The binder covers a mostly helical surface of an anti-sigma factor antagonist from an Acidobacteriota bacterium. Greasy side chains lie there among small polar ones, with arginines at the edges. The binder is a 118-residue nanobody, numbered sequentially along its chain rather than by an antibody scheme. All structures and binding outcomes here are predicted by a computer model, not measured.

Target: MLEIKKEQVEPDIVVLHLSGRIGMGRTAEDLESAIQDLIQQNVSKVIVDLADVQRVDSTGFGTLVTSSQKLKRLSGEMRVVGAHGVVEEIAHSSQIPRIVPFHATLADAVAAFHSA

Starting nanobody: EVQLVESGGGLVQPGGSLRLSCTASGMISNLLFMGWYRQAPGNQRELAATIFIGDVTLYADSVKGRFTISRDKNTVYLQMNSLKPEDTAVYYCHLFQLPSSDGTVEYWGQGTQVTVSS

The two are predicted to dock like this:
């Protein structure tokens, strides 16, 4: 099960706080829908917080990658924070951070939006 | 255990085209991406192109617009158009998966030589 809590941290930056697992069943669809709702609200700077996410399977990573590209097509960007454990290890050993930037903290991700 | 079999390399004139293919065989249960790295003499191995699950692609700046990566199940292709002498390298197939089967996350092919020369 995936729980998603939305937090607006600046007028144009929204954080999605995720809890649980991403990829199995409808969890990837729930994340994709949350991002589509933000896009419809003209929000294109999105931070995905994985601090309470224990597992992401290949479908989950696929959703992160495809959603990042959707935001980039709208002149926005997705950034990820809070990855840890096996999720962090996979991110560091893969090409995924070259498509979706990873940051250690929420503050780092917000700062990166300001310097872009 | 996964094996990668590459083909399609060779000698071509500047401006020509080549199509590389790489077929992965064995147990692939949690594929994240496949792609191509290249290594010219005296250089480090570098990314040329990657295709992720969900068909999102990533290209090195030096090949963008000239190379096209695609995937059909466990086979990845690299269409290389408008080839230049600086594209001369050994091209290695690369596969990355989540560690849920045989414990290995990355596999590499043995490489196929691409030479662009007049």
């Amino acid at each position: 099960m995936l729980e998603i809590k939305k937090e607006q941290v600046e007028p144009d930056i929204v954080v999605l706080h995720l809890s649980g697992r991403i990829g199995m069943g409808r969890t990837a669809e729930d994340l994709e829908s949350a991002i589509q709702d933000l896009i419809q609200q003209n929000v294109s700077k999105v931070i995905v917080d994985l601090a309470d996410v224990q597992r992401v399977d290949s479908t989950g990573f696929g959703t992160l990658v495809t959603s990042s590209q959707k935001l980039k097509r709208l002149s926005g960007e997705m950034r990820v924070v809070g990855a840890h454990g096996v999720v962090e290890e996979i991110a560091h050993s893969s090409q995924i951070p070259r498509i979706v930037p990873f940051h250690a903290t929420l503050a780092d991700a917000v700062a990166a939006f300001h310097s872009a | 255990e996964v094996q990668l079999v590459e083909s399609g390399g060779g000698l071509v004139q500047p401006g020509g085209s080549l199509r590389l293919s790489c077929t992965a065989s064995g147990m692939i249960s949690n594929l994240l991406f496949m792609g191509w790295y290249r290594q010219a003499p005296g250089n480090q191995r570098e990314l040329a192109a990657t295709i992720f699950i969900g068909d999102v692609t990533l290209y090195a700046d030096s090949v963008k617009g000239r190379f096209t990566i695609s995937r059909d199940k466990n086979t990845v292709y690299l269409q290389m158009n408008s080839l230049k002498p600086e594209d001369t390298a050994v091209y290695y197939c690369h596969l990355f998966q989540l560690p849920s089967s045989d414990g290995t996350v990355e596999y590499w092919g043995q490489g196929t030589q691409v030479t662009v020369s007049s």

Every swap is in the nanobody, and each mutant is compared with the parent sequence, the best design up to that point.

## Mutant 1: F52->W

F52->W ranks lower. In CDR2, F52 rests against target V65, Q95, I96 and I99. Tryptophan keeps these contacts and adds S94, but the binder's F33 loses target Q95, so the larger ring may disturb its neighbours. Phenylalanine stays.

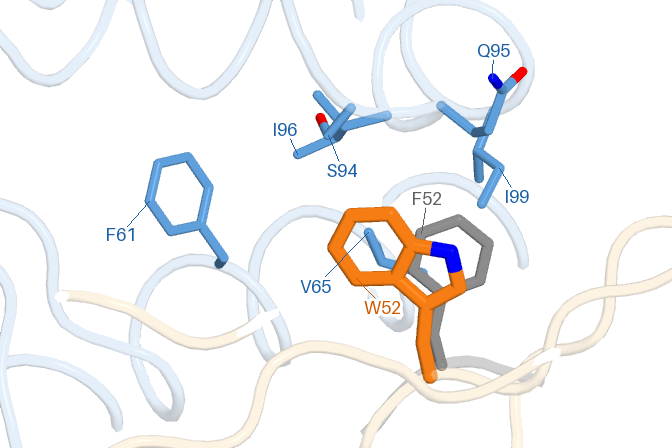
F52->W near target V65, S94, Q95, I96 and I99, with the old side chain gray, the new one orange and target residues blue. These views use one predicted model apiece and draw its polar contacts as dashes; a bond that most other predictions lack is treated as absent in the text.

## Mutant 2: L31->I/F33->R/I53->G/L58->W

L31->I/F33->R/I53->G/L58->W ranks far lower, and the model cannot place it reliably. In the parent, F33 lies against target S94 and Q95, and L58 against target R98, while L31 and I53 only graze the surface. Adding charge and bulk at the two established contacts could be costly, but no swap can be singled out.

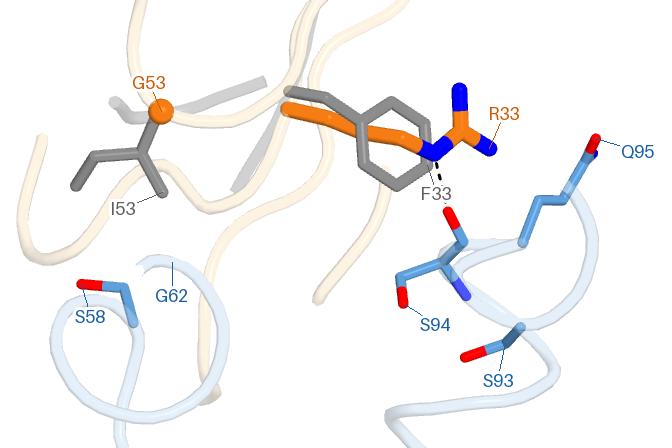
F33->R and I53->G with target S58, G62, S93, S94 and Q95.

## Mutant 3: G103->R

G103->R ranks higher and becomes the parent sequence. The CDR3 glycine has no stable contact, and arginine only brushes target I90. Elsewhere, binder I53 now meets target G62, and binder S101 meets target R55 and D57. The benefit may be indirect, through a change in loop shape.

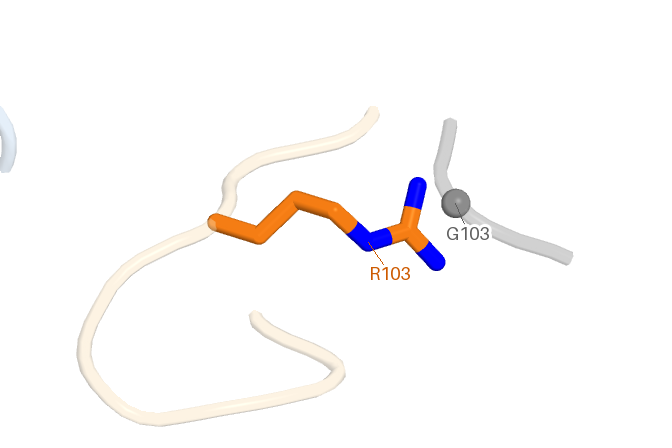
G103->R, with the old binder laid onto the new pose and no target residue close enough to draw.

## Mutant 4: L98->I

L98->I leaves the ranking about unchanged and is not kept. This CDR3 leucine touches target D57, S58, F61 and I90. Isoleucine holds all but D57, while binder L32 gains target F61. Either hydrophobic shape seems to suit the spot.

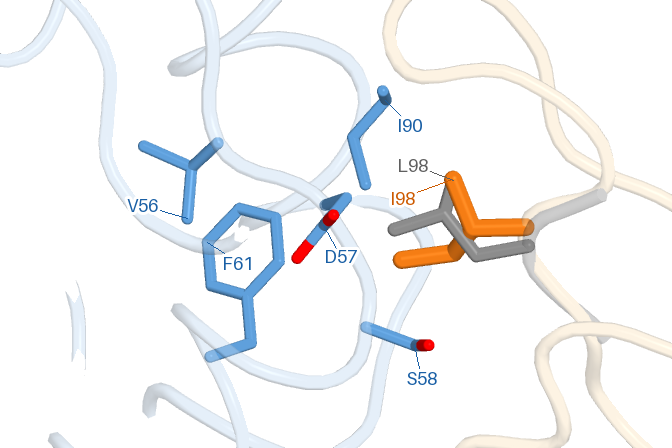
L98->I beside target D57, S58, F61 and I90.

## Mutant 5: F52->E/S101->F/D102->W

With F52->E/S101->F/D102->W, the design ranks far lower and has no dependable docked structure. Glutamate replaces a ring lying against target V65, Q95 and I99, and two large aromatics replace small CDR3 residues near target R55. Charge on a largely greasy patch is a plausible culprit, though untested alone.

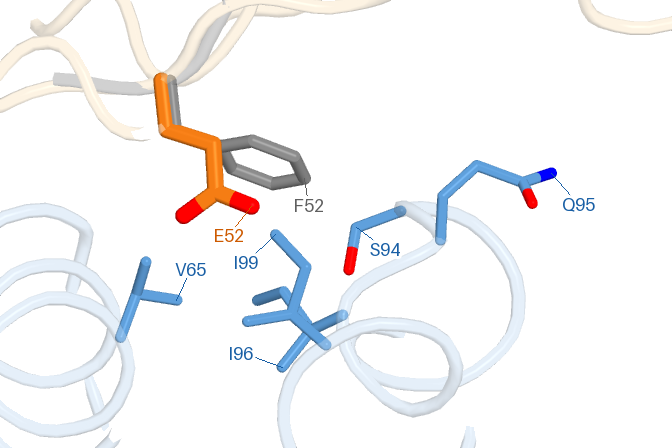
F52->E laid onto the earlier design's pose, with target V65, Q95, I96 and I99.

## Mutant 6: L32->I

L32->I ranks lower, so leucine remains. In CDR1, L32 lightly touches target S58, F61, G62, S94 and I96, whereas isoleucine settles against S58 alone. Leucine branches farther from the backbone, which may help it span this surface.

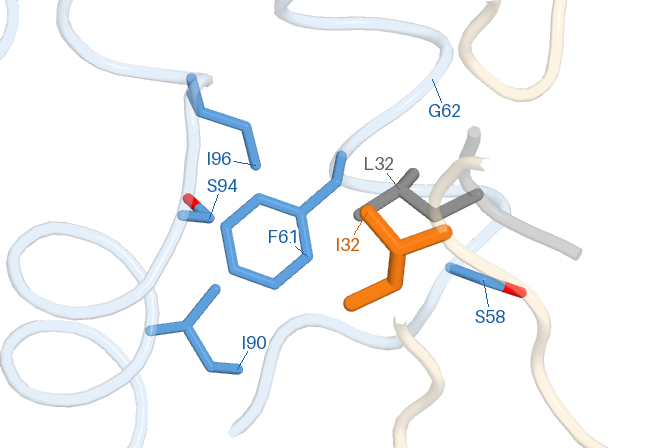
L32->I among target S58, F61, G62, S94 and I96.

## Mutant 7: F52->Y/D55->G/L98->I

F52->Y/D55->G/L98->I ranks higher, and all three swaps carry forward. Tyrosine keeps target V65 and I99, gives up Q95 and hydrogen-bonds to the backbone of S94, a use for the hydroxyl that phenylalanine lacks. Binder position 55 has no stable contact either way. The backbone of binder N30 also bonds to target S58, while binder S101 loses target D57. Since L98->I alone was neutral, the CDR2 pair or the combination probably matters.

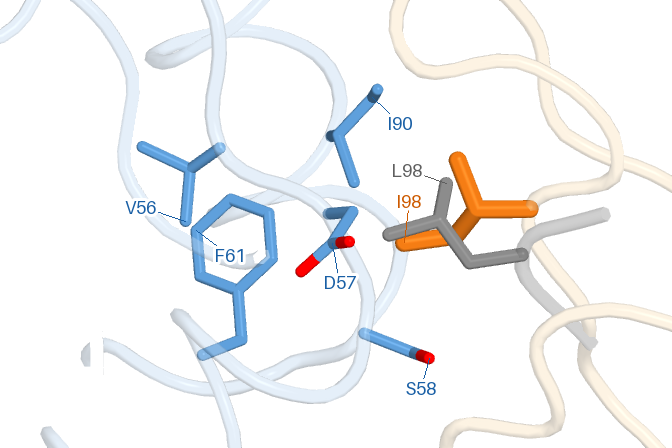
L98->I with target D57, S58, F61 and I90.

## Mutant 8: L32->I/Y52->W/L58->D/F96->Y

L32->I/Y52->W/L58->D/F96->Y ranks far lower, with no trustworthy placement on the target. The first two substitutions each fared poorly in earlier parents, and tryptophan removes the hydroxyl near target S94. The others alter binder L58, against target R98, and binder F96, against target S93 and S94. Their separate effects are unknown.

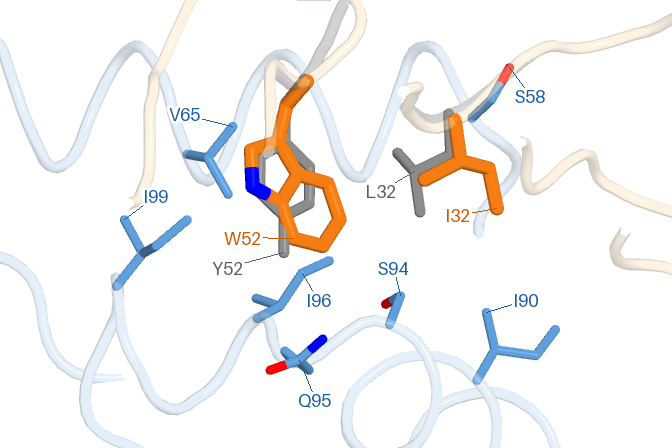
Y52->W and L32->I laid onto the earlier design's pose, with target S58, V65, S94, I96 and I99.

## Mutant 9: T104->Q

T104->Q ranks about level, and the parent stands. In CDR3, threonine's contact with target I90 gives way to a glutamine hydrogen bond with target S93. Binder F96 picks up I90, but framework Y37 loses its bond to target Q95. The gains and losses may cancel.

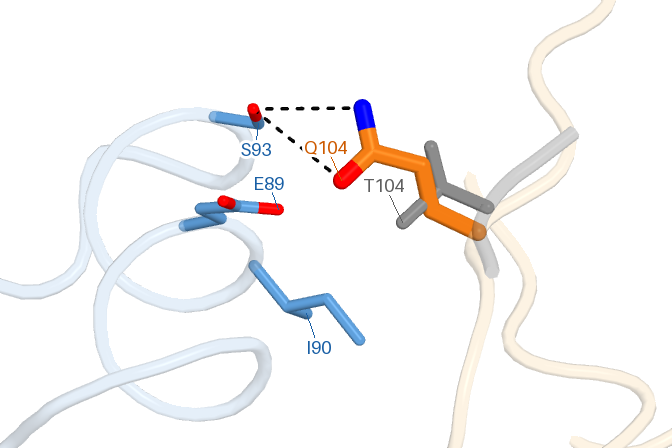
T104->Q near target E89, I90 and S93.

## Mutant 10: L32->N/L58->I

L32->N/L58->I ranks far lower. Asparagine loses leucine's hold on target S58, while I58 in CDR2 keeps target R98 and adds Q95 and I99. Binder L31 and F33 gain contacts too, but the hydrogen bonds from binder N30 and Y52 disappear. Extra contacts apparently cannot offset these losses, and leucine again looks preferable at 32, though the swaps are not separated.

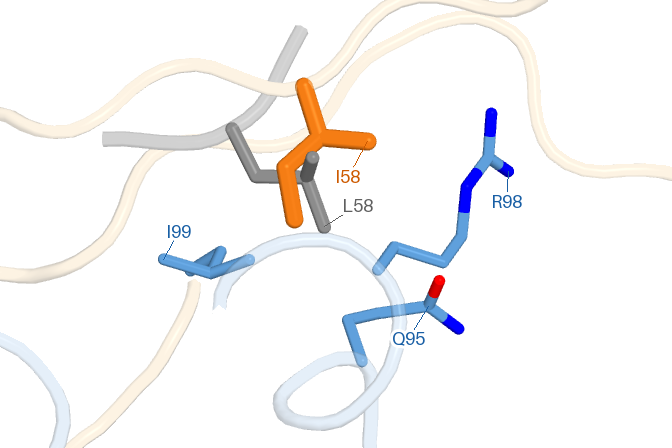
L58->I beside target Q95, R98 and I99.

## Mutant 11: L58->P/S101->I

For L58->P/S101->I, the ranking is far lower. Proline touches target I99 instead of R98, and I101 adds target D57 to serine's contact with R55. Proline may distort the backbone, or isoleucine may suit its charged neighbours poorly.

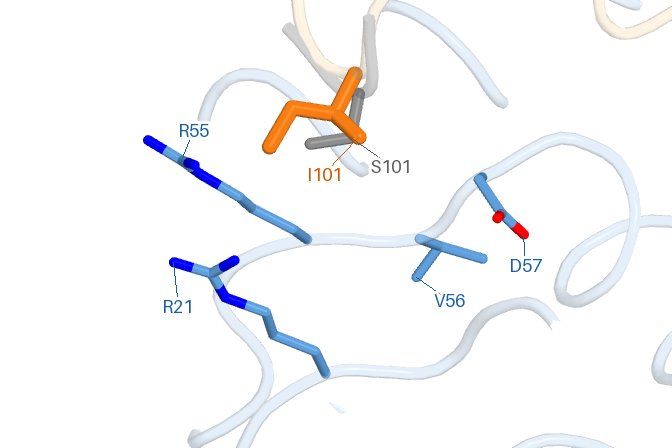
S101->I with target R21, R55, V56 and D57.

## Mutant 12: S29->F/F33->A

S29->F/F33->A ranks higher and is the new parent sequence. Neither new CDR1 side chain has a stable target contact, and F33's contact with target S94 is gone. However, binder Y52 gains target I96, and binder S101 regains target D57. Removing the ring might let Y52 settle, but neither swap is tested alone.

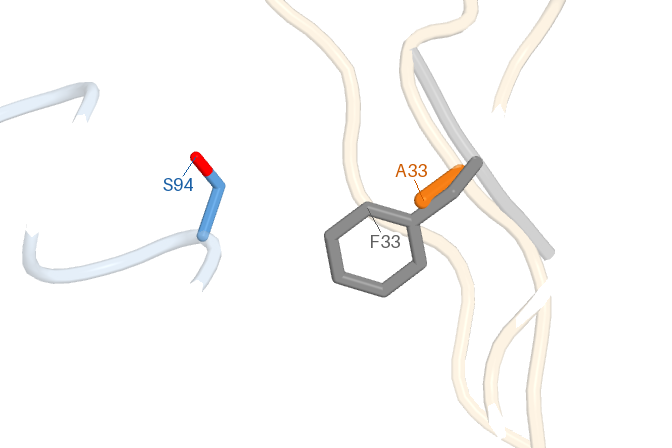
F33->A next to target S94.

## Mutant 13: S100->D/S101->D

S100->D/S101->D ranks much the same and is dropped. Binder position 100 stays off the target. S101 already hydrogen-bonds to target R21 and touches R55 and D57, and aspartate turns this into salt bridges with both arginines.

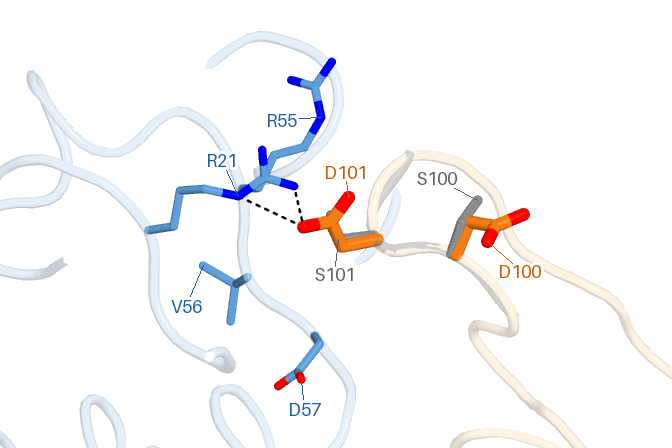
S100->D and S101->D near target R21, R55 and D57.

## Mutant 14: S101->D

S101->D alone also ties with the parent, which is retained. The same two salt bridges form, so D100 was apparently not masking a benefit. The cost of stripping water from the charges may offset their attraction.

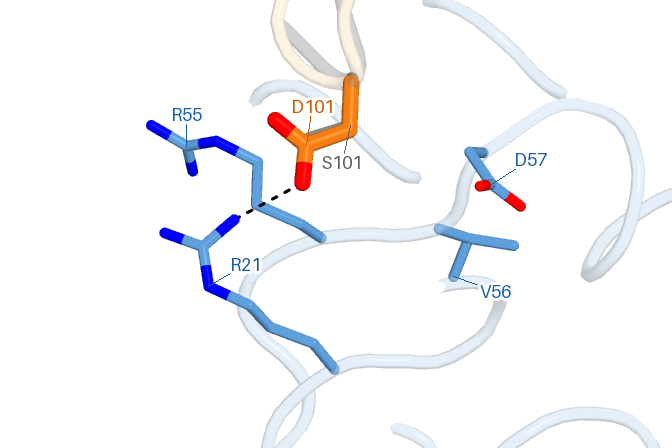
S101->D with target R21, R55 and D57.

## Mutant 15: L31->V/D102->G/T104->G/E106->Q

L31->V/D102->G/T104->G/E106->Q ranks higher, and all four are kept. V31 skims target S58, as leucine did. The glycines loosen CDR3's contacts with target R55 and I90, and Q106 newly brushes target S93. Binder S101 loses target R55 and D57, but binder L32 gains target F61 and binder F96 gains target I90. A trimmer loop may let these hydrophobic residues seat better.

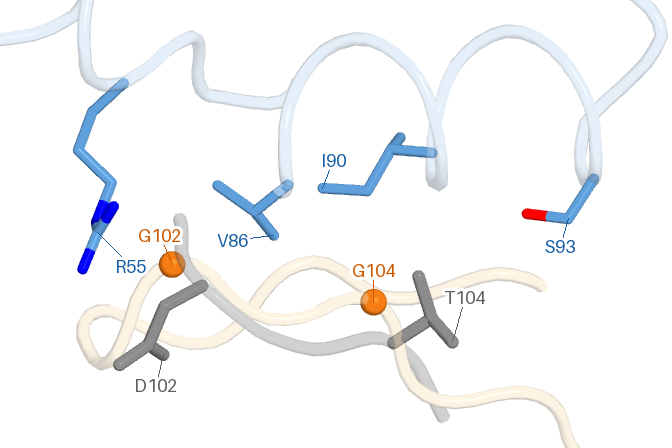
D102->G and T104->G near target R55, V86, I90 and S93.

## Mutant 16: G102->D

G102->D ranks about the same, so glycine stays. The restored aspartate makes a salt bridge with target R55, which glycine only grazes. Again an ion pair here brings no clear gain, and removing D102 is unlikely to explain the previous improvement alone.

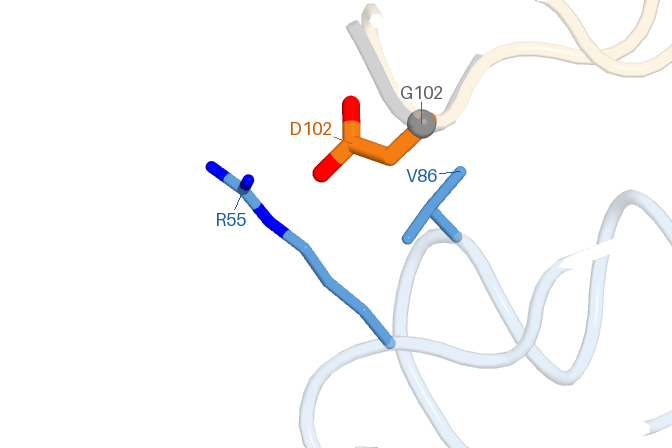
G102->D beside target R55 and V86.

## Mutant 17: F96->W/G102->S

F96->W/G102->S ranks lower and is discarded. In CDR3, tryptophan keeps target S93 and S94 but loses I90, which S102 barely reaches. New hydrogen bonds from the binder's backbone to target S58 and R98 do not rescue it. Position 102 tolerated aspartate, so suspicion falls on the larger ring.

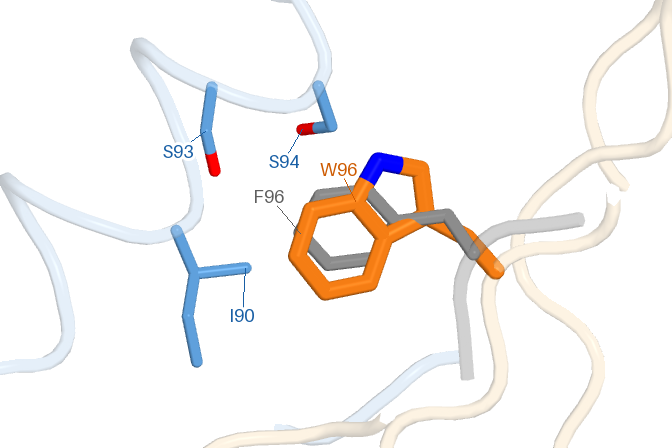
F96->W against target I90, S93 and S94.

## What the target wants

Mutant 15 is the best overall, ranking far higher than the start, with a confidently predicted interface.

Final nanobody: EVQLVESGGGLVQPGGSLRLSCTASGMIFNVLAMGWYRQAPGNQRELAATIYIGGVTLYADSVKGRFTISRDKNTVYLQMNSLKPEDTAVYYCHLFQIPSSGRGVQYWGQGTQVTVSS

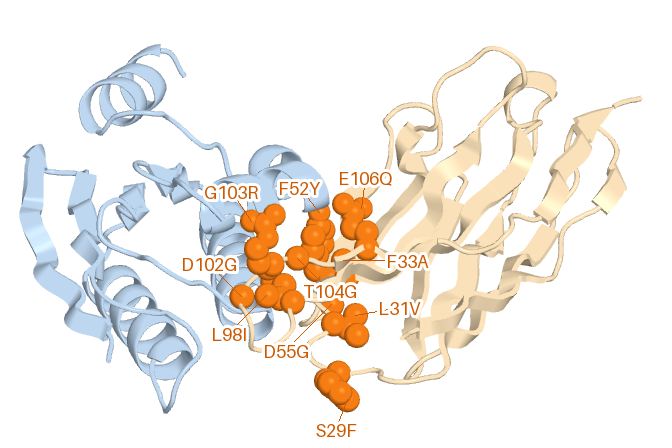
The final complex, with the target pale blue, the binder pale orange and side chains that differ from the start as orange spheres.

The predictions favor a mostly hydrophobic interface carried by six binder positions. Leucine at 32 covers target S58 and F61, and isoleucine or leucine at 98 covers S58, F61 and I90. Phenylalanine at 96 lies on target I90, S93 and S94. In CDR2, tyrosine at 52 meets target I96 and I99 and bonds to the S94 backbone. Valine at 56, never varied, touches target V65, T66, Q69 and I99, and leucine at 58 rests on R98 and I99.

Around this core, the predictions favor arginine at binder position 103 and accept small residues at 33, 102 and 104. Salt bridges to target R21 and R55 are tolerated without a clear predicted gain. Avoid tryptophan at 52 and isoleucine at 32. Be wary of tryptophan at 96, polar residues at 32, charge at 52 and any replacement of L58, although that evidence comes only from combined swaps.